A minibinder for a cysteine-rich DPF motif protein

The target is cysteine-rich DPF motif domain-containing protein 1-like isoform X1 from Limulus polyphemus, or possibly one domain of it: MEQATGDENNDENCCRKFTCYMCGMTETFHYFGKRPPFLKSILFLEDVYLAKDPFSPAGEGIFLLLGGHCSLCKNIVCQAEECSIYFSKRFCLSCAKDNSLQFPPELRKAIKMSST

The starting design is a 94-residue minibinder: QAVVARIKSEELFLKVVDRIREQAEPEPEPNTYTIKGLRIIIGEKKIALLIKVGSPSAKHYAKILIGALAARLAGNPDPKAVVDIPDNEEEFLN

Co-folded model of the target and the binder:
């Protein structure tokens, strides 16, 4: 009972919260992993956080990619360009700046400009 | 406070507008809609998503939401290729 919140009478108590380490964006996510059961033709190379897309037409099951884990610091980060970049793996912008020479030149420009 | 998405193509803009009108709840104000608590205003070749003042986290969700919608309707996986969303909160030019 004192789990209190998990009772079936309160079945909207999804406790799956995504919180971005960089910006604090907090959203309920529906799936975490590489192989969402509703996207049969898609296998992500890394674990991702997916949320239902409010603009999904009825019955289509379209999801938003909220973000994932930074491959270096392991913190949860959203996919907004102010918070992370994706290059083979996801990197939070802080780690990307600290390791900018390991990225292609075009990404290094984006990484440097994000702090202005 | 608003996240402003400028759709690069008029054809895509109309598709995005049609989807918003289909899926979001209309408000009494003209060209104004709400979806999942997010208020949306449709303007000339741009879409404003109103966010709560003092909620920087809502800004990034709004950017992800509108960028994904535009990219999906364009058949282009890169939102930056089809929509321009300035990232400054105070001014267009920083």
């Amino acid at each position: 009972m004192e789990q209190a919140t998990g009772d079936e009478n309160n079945d909207e108590n999804c406790c799956r919260k995504f919180t971005c380490y960089m910006c604090g964006m907090t959203e309920t996510f529906h799936y975490f992993g590489k192989r969402p059961p509703f996207l049969k033709s898609i296998l992500f190379l890394e674990d991702v956080y997916l949320a239902k897309d409010p603009f999904s037409p009825a019955g289509e099951g379209i999801f938003l990619l909220l973000g994932g884990h930074c491959s270096l610091c392991k913190n949860i980060v959203c996919q907004a360009e102010e918070c992370s970049i994706y290059f083979s793996k996801r990197f939070c912008l802080s780690c990307a700046k600290d390791n900018s020479l390991q990225f292609p030149p075009e990404l290094r420009k984006a990484i440097k400009m994000s702090s202005t | 406070q608003a996240v402003v998405a400028r759709i690069k193509s008029e054809e895509l803009f109309l598709k995005v507008v049609d989807r918003i009108r289909e899926q979001a709840e209309p408000e009494p104000e003209p060209n104004t809609y709400t979806i999942k608590g997010l208020r949306i205003i449709i303007g000339e070749k741009k879409i404003a998503l109103l966010i709560k003042v003092g909620s920087p986290s809502a800004k990034h969700y709004a950017k992800i939401l509108i960028g994904a919608l535009a990219a999906r309707l364009a058949g282009n996986p890169d939102p930056k290729a089809v929509v321009d969303i300035p990232d400054n909160e105070e001014e267009f030019l920083n």

The site on the target has a strand surface bearing M25, E27, L64 and L66, a loop bearing D53, P54 and F55, and a stretch from C78 to C83 that includes the acidic E81 and E82. The binder meets it mainly with its second helix, assisted by the first helix and residues 35 and 36. Each step alters the template, meaning the best design so far, and is compared with it. All structures and binding outcomes here are computed predictions, not measurements.

Step 1. K36I/S57L replaces a binder loop lysine that rests against target P54 and a second-helix serine that touches target M25. Computed binding goes down sharply. The variant cannot be placed on the target with confidence, so its contacts are unknown. Leucine may crowd the surface near M25, or the lysine may be missed, and the pairing leaves both possibilities open.

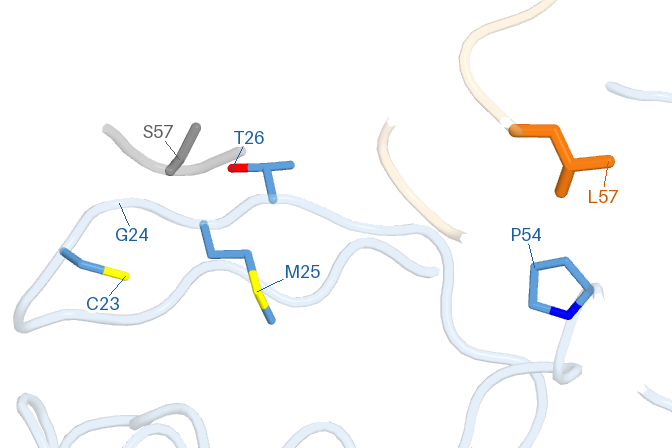
S57L, with the variant laid onto the earlier design's pose near target G24 and M25; in close-ups the old side chain is gray, the new one orange and target residues blue. Throughout, dashed lines are the polar contacts of just the one model drawn; the text follows the consensus of the predictions, so the two can differ.

Step 2. Y61L changes a second-helix tyrosine that lies across target M25, E27, L64 and L66. Predicted binding is about the same, and the template stays. Leucine keeps M25 and E27 but does not reach the target leucines. Around target F55, binder R19 and I66 gain contact while binder L65 loses it. A fairly large aliphatic group seems able to stand in for the ring.

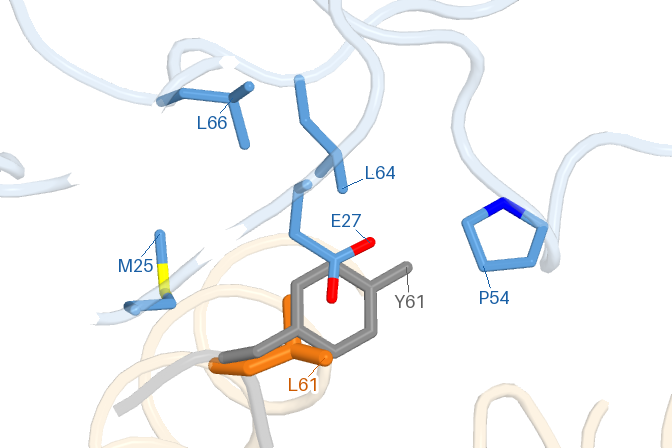
Y61L beside target M25, E27, L64 and L66.

Step 3. K36L/S57V again replaces the binder residues that touch target P54 and M25, respectively. The variant underperforms by a wide margin in silico, and no reliable binding arrangement emerges. Valine is smaller than leucine, but its branch lies next to the backbone, which is awkward in a helix. As in step 1, the loss of the lysine could also be responsible.

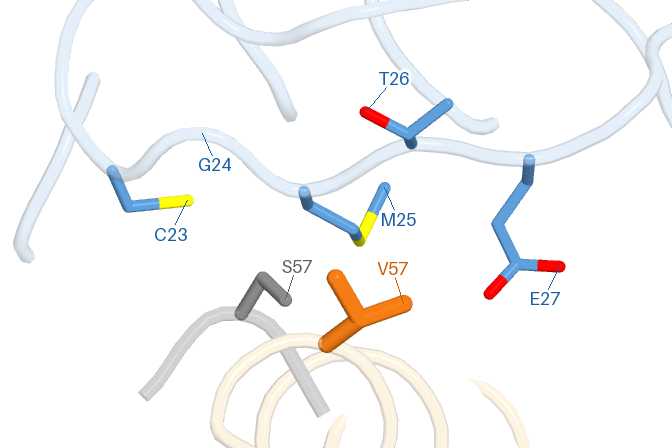
S57V, with the variant laid onto the earlier design's pose near target G24, M25 and T26.

Step 4. H60S shortens a second-helix residue whose ring touches target C23, A80 and E82. The change is predicted to improve binding and enters the template. Serine gives up those partners and settles against target M25, which binder S57 no longer touches. A small side chain probably lets the helix sit more comfortably on the strand surface, so a residue with many neighbours is not necessarily a good fit.

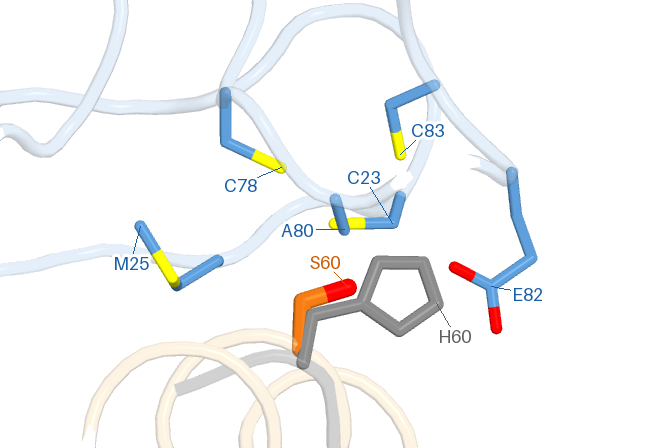
H60S among target C23, M25, A80 and E82.

Step 5. Q23K changes a glutamine of the binder's first helix that leans on target F55. The variant is predicted to bind more tightly and becomes the template. Lysine keeps the F55 contact and adds a hydrogen bond to the backbone of target S56, while binder R19 gains one to the backbone of F55. Long basic side chains plausibly suit this loop because their carbon stems can lie against the ring while their tips donate to backbone carbonyls.

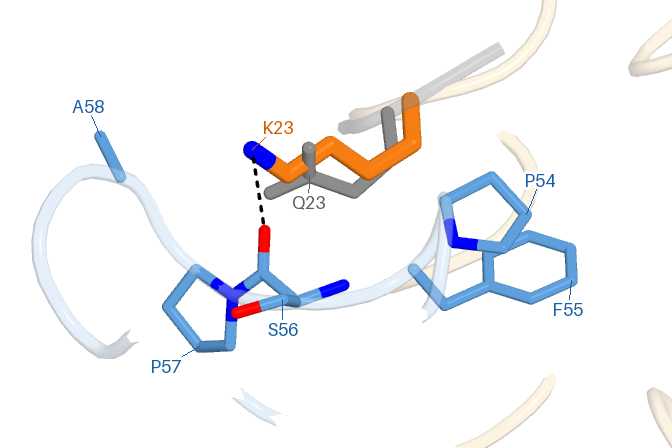
Q23K beside target F55, S56 and P57.

Step 6. S57W/Y61V replaces binder S57, now next to target G24, and binder Y61, which covers target M25, E27 and L64. The pair is predicted to impair binding severely. Tryptophan spreads over target M25, E27, L64, L66, C78 and Q79 and hydrogen bonds to the backbone of target L65, whereas valine only grazes target L64 and Q79. The binder shifts, bringing its P56 against target C23 and E82 and its R72 into a hydrogen bond with target S56. It loses the bond from its K23 to S56, the contact of its S60 with M25, and the salt bridge from its K63 to E82. The tryptophan's contacts appear to come at the expense of the wider fit, though the valine may share the blame.

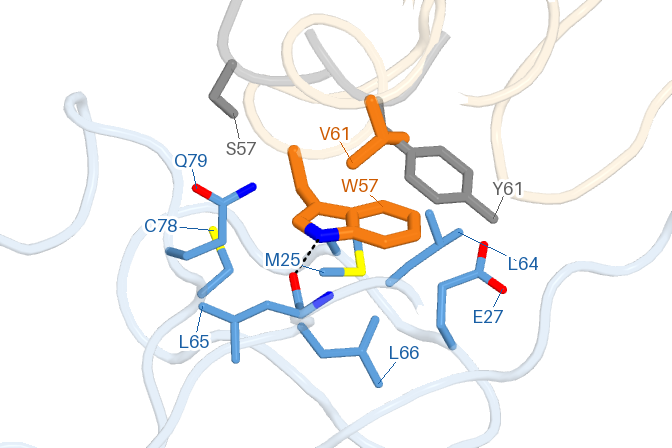
S57W/Y61V, with the old binder laid onto the new pose near target M25, E27, L64, L66 and Q79.

Step 7. I40A trims a residue in the binder's third strand that makes only a glancing contact with target F55. Computed binding falls steeply, and the complex has no dependable predicted arrangement. So faint a contact hardly explains the loss. The isoleucine may instead support the binder's core and hold the residues around F55 in place.

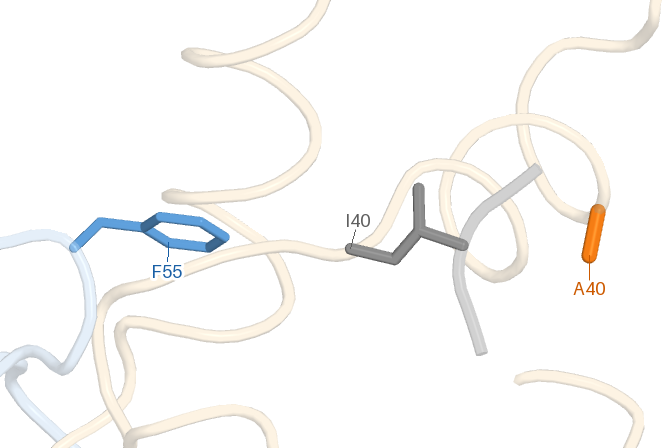
I40A, with the variant laid onto the earlier design's pose near target F55.

Step 8. I47N/P86V changes a loop residue and a fifth-strand residue of the binder, neither in consistent contact with the target. The variant outperforms the template in silico, and both changes are carried forward. The new residues also stay off the target, so contacts do not explain the gain. Asparagine often suits turns, and valine suits strands better than proline does, which suggests a better-formed binder. Neither change can be credited alone.

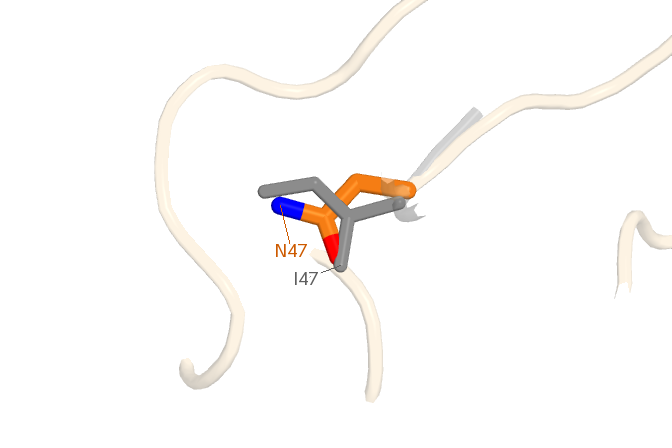
I47N, with no target residue close enough to be drawn.

Step 9. Y61F/L69F removes the hydroxyl from the binder tyrosine over target M25, E27 and L64, and puts a ring in place of a second-helix leucine that touches target F55. The variant is predicted to bind more weakly. Binder F61 keeps the tyrosine's partners and adds target L66, and binder F69 still meets F55. However, two contacts that the template has by now are lost: binder R19 against target P57, and a salt bridge from binder K36 to target E27. Extra bulk at 69 or the missing hydroxyl at 61 could be unsettling the fit.

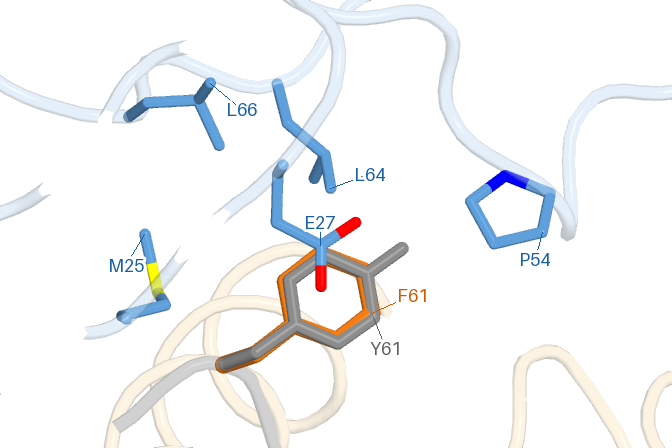
Y61F beside target M25, E27, L64 and L66.

Step 10. I42P changes a residue in the binder's third strand that has no regular partner on the target. Computed binding goes down. Proline has no such partner either, so the cause is probably structural: it lacks a backbone amide hydrogen and tends to disrupt a sheet.

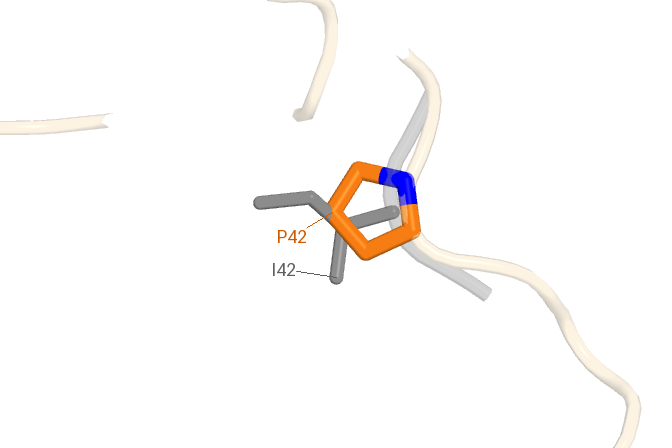
I42P, with no target residue close enough to be drawn.

Step 11. S57I/Y61V replaces the binder serine beside target G24 and the tyrosine over target M25, E27 and L64. Much weaker binding is predicted. Isoleucine touches M25, and valine keeps M25 and E27 but falls short of L64. Binder I64 also parts from target C78, and binder L65 from target F55. Two β-branched residues a turn apart may strain the helix or alter its seating, and their effects cannot be separated.

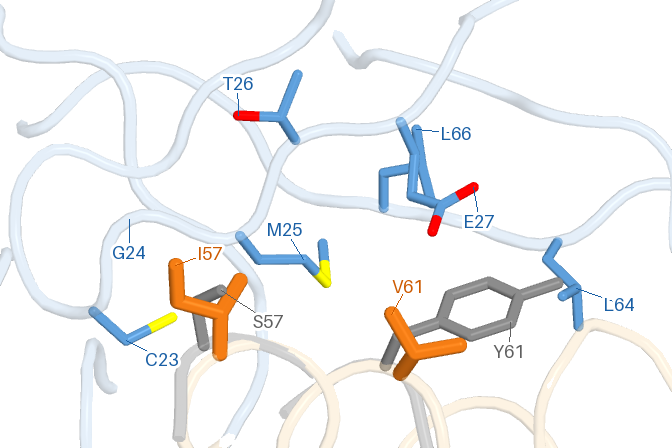
S57I/Y61V near target G24, M25, E27 and L64.

Step 12. L69V shortens the binder leucine that touches target F55. The variant performs about as well as the template in silico and is not adopted. Valine still reaches the ring, suggesting that a modest aliphatic side chain is enough here.

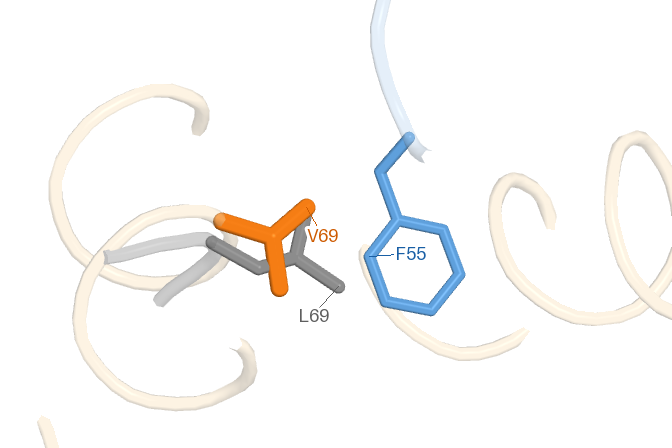
L69V beside target F55.

Step 13. S57Y/S60Y puts rings in place of the binder serines next to target G24 and M25. Computed binding drops heavily. Binder Y57 stays by G24, while Y60 leaves M25 for target C23, A80 and E82, the same partners that histidine had before step 4. Binder Y61 loses target L64. The rings may be propping the helix away from the strands, consistent with the earlier gain from a small residue at 60.

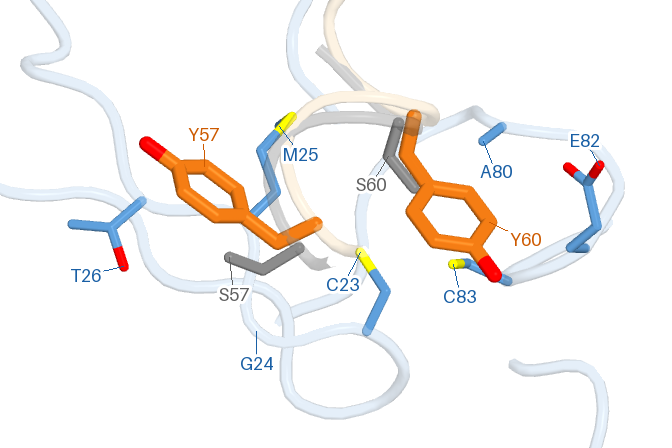
S57Y/S60Y near target C23, G24, M25, A80 and E82.

Step 14. S57Y/K63Y replaces the binder serine by target G24 and a second-helix lysine that forms a salt bridge with target E82. These changes are predicted to impair binding. Binder Y57 remains against G24, Y63 rests on target A80 with no salt bridge, and binder I64 loses target C78. A neutral ring is probably a poorer match for this acidic edge, although bulk at 57 could account for the decline too.

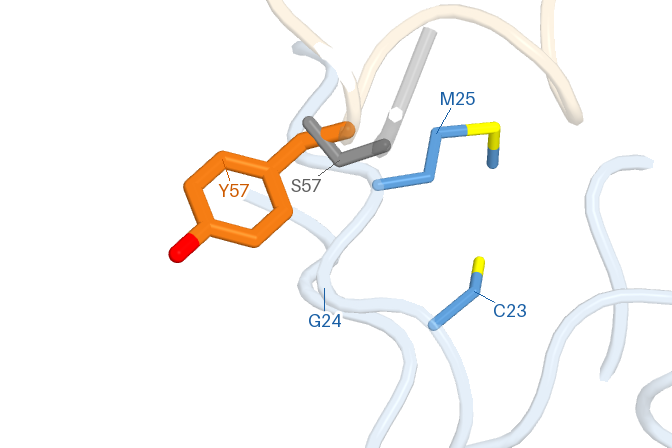
S57Y beside target C23, G24 and M25.

Step 15. K23R/L69Y changes two binder neighbours of target F55. The lysine also touches target P57 and hydrogen bonds to the backbone of target S56. The variant underperforms badly in silico. Arginine keeps F55 and the hydrogen bond but loses P57, and tyrosine still touches F55. Binder S57 gains contact with target M25, and binder R72 bonds to the backbone of target F63. The contacts do little to explain so large a drop. Crowding by a ring at 69 would fit step 9 as well, but the arginine cannot be excluded.

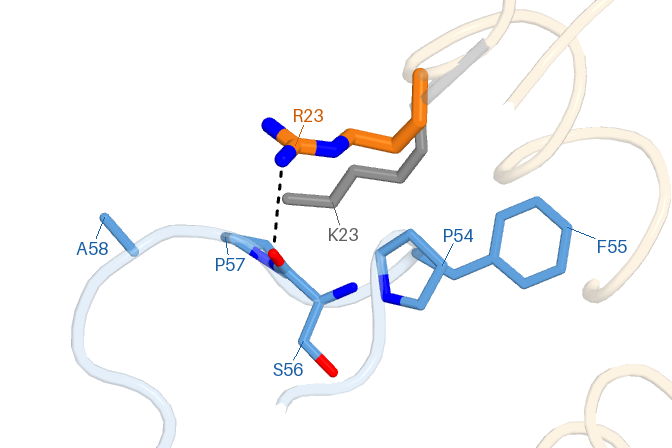
K23R beside target F55, S56 and P57.

Step 16. R72Q neutralizes an arginine of the binder's second helix that forms a salt bridge with target D53 and lies against target I62. Computed binding is essentially unchanged, and the template keeps its arginine. Glutamine retains I62 without the salt bridge. That ion pair evidently adds little, perhaps because water competes for both charges.

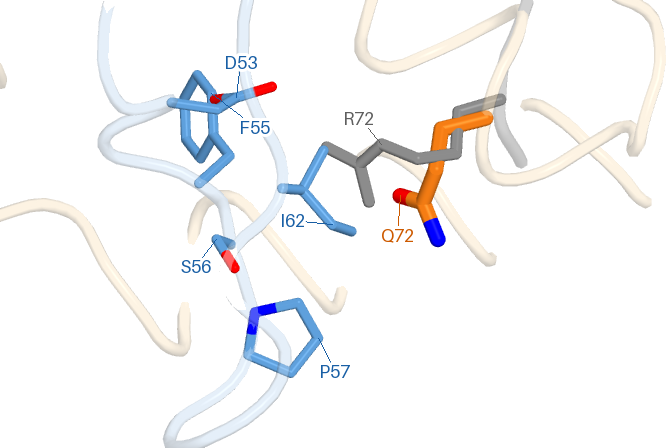
R72Q near target D53 and I62.

Step 17. K36R/S60G changes the binder lysine that pairs with target E27 and rests on target P54, along with the serine against target M25. The variant is predicted to bind more weakly. Arginine preserves both of the lysine's interactions, but glycine scarcely reaches M25, and binder I64 loses target C78. Glycine is the likelier cause, since it offers little surface and destabilizes helices, though it is not tested alone.

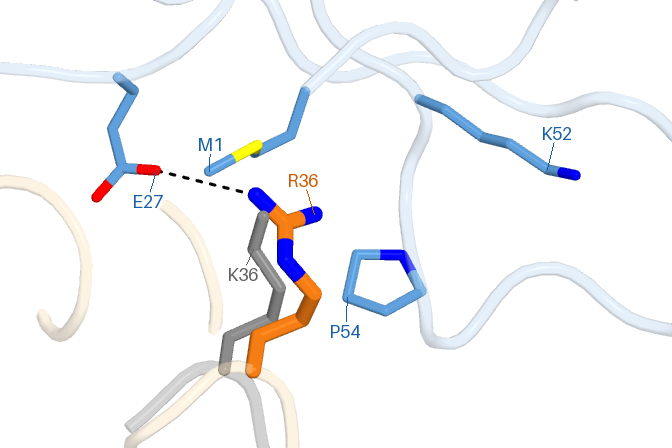
K36R near target E27 and P54.

Step 18. Y61N puts a short amide in place of the binder ring over target M25, E27 and L64. A large loss of binding is predicted, with no trustworthy placement on the target. Since leucine is tolerated here in step 2, the position seems to need substantial nonpolar surface more than aromaticity. Asparagine would cover the target's methionine and leucine poorly.

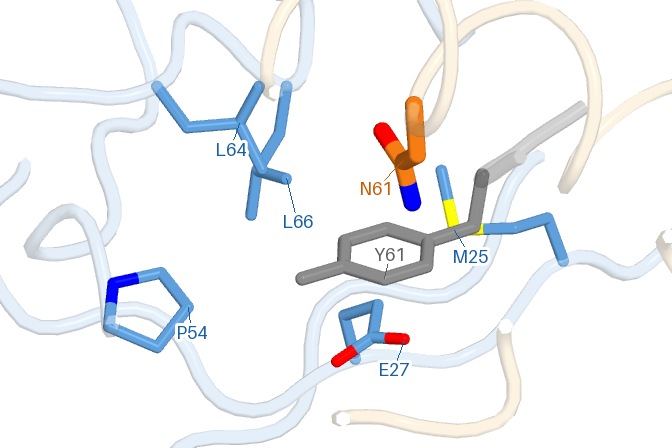
Y61N near target M25, E27, L64 and L66.

Step 19. I66L changes a second-helix residue of the binder that just brushes target F55. Computed binding holds about level, and the template is retained. Leucine makes no lasting contact with the target, which suggests that the isoleucine's light touch contributes little.

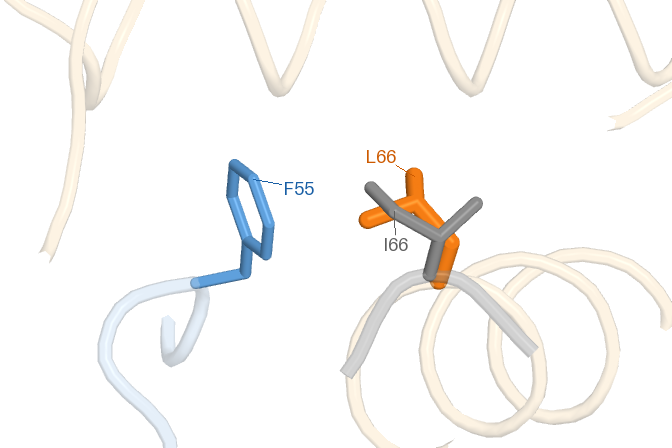
I66L near target F55.

The best design carries Q23K/I47N/H60S/P86V, from steps 4, 5 and 8. It far outperforms the starting design in silico, and its interface is predicted with confidence. Its sequence is: QAVVARIKSEELFLKVVDRIREKAEPEPEPNTYTIKGLRIIIGEKKNALLIKVGSPSAKSYAKILIGALAARLAGNPDPKAVVDIVDNEEEFLN

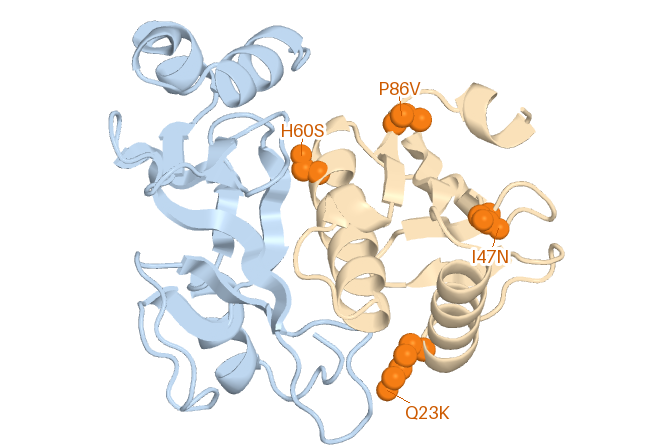
The whole final complex, with the target pale blue, the binder pale orange and the side chains that differ from the start as orange spheres.

The predictions favor a binder that covers two largely nonpolar features of this target. The first is the loop at P54 and F55, enclosed by binder I20, I35, L65 and L69, with valine serving equally well at 69. At its rim, the long basic side chains of binder R19 and K23 lie against target F55 and P57 and hydrogen bond to the loop's backbone. The second is the strand surface around target M25. It favors a sizeable hydrophobic residue at binder 61, tyrosine or leucine, with I64 alongside and a small serine at 60. Serine is also the safest choice at 57, where every larger residue fares worse, though always in company with another change.

At the edges, binder K36 and K63 complement target E27 and E82, but their individual worth is not isolated. The salt bridge from binder R72 to target D53 appears dispensable.

The predictions argue against a short polar residue at binder 61 and, less conclusively because the changes come in pairs, against bulk at 57, a ring or glycine at 60, and rings at 69. They also favor care with the binder's own fold: keeping I40, avoiding proline at 42, and retaining N47 and V86 together, even though these positions have little or no contact with the target.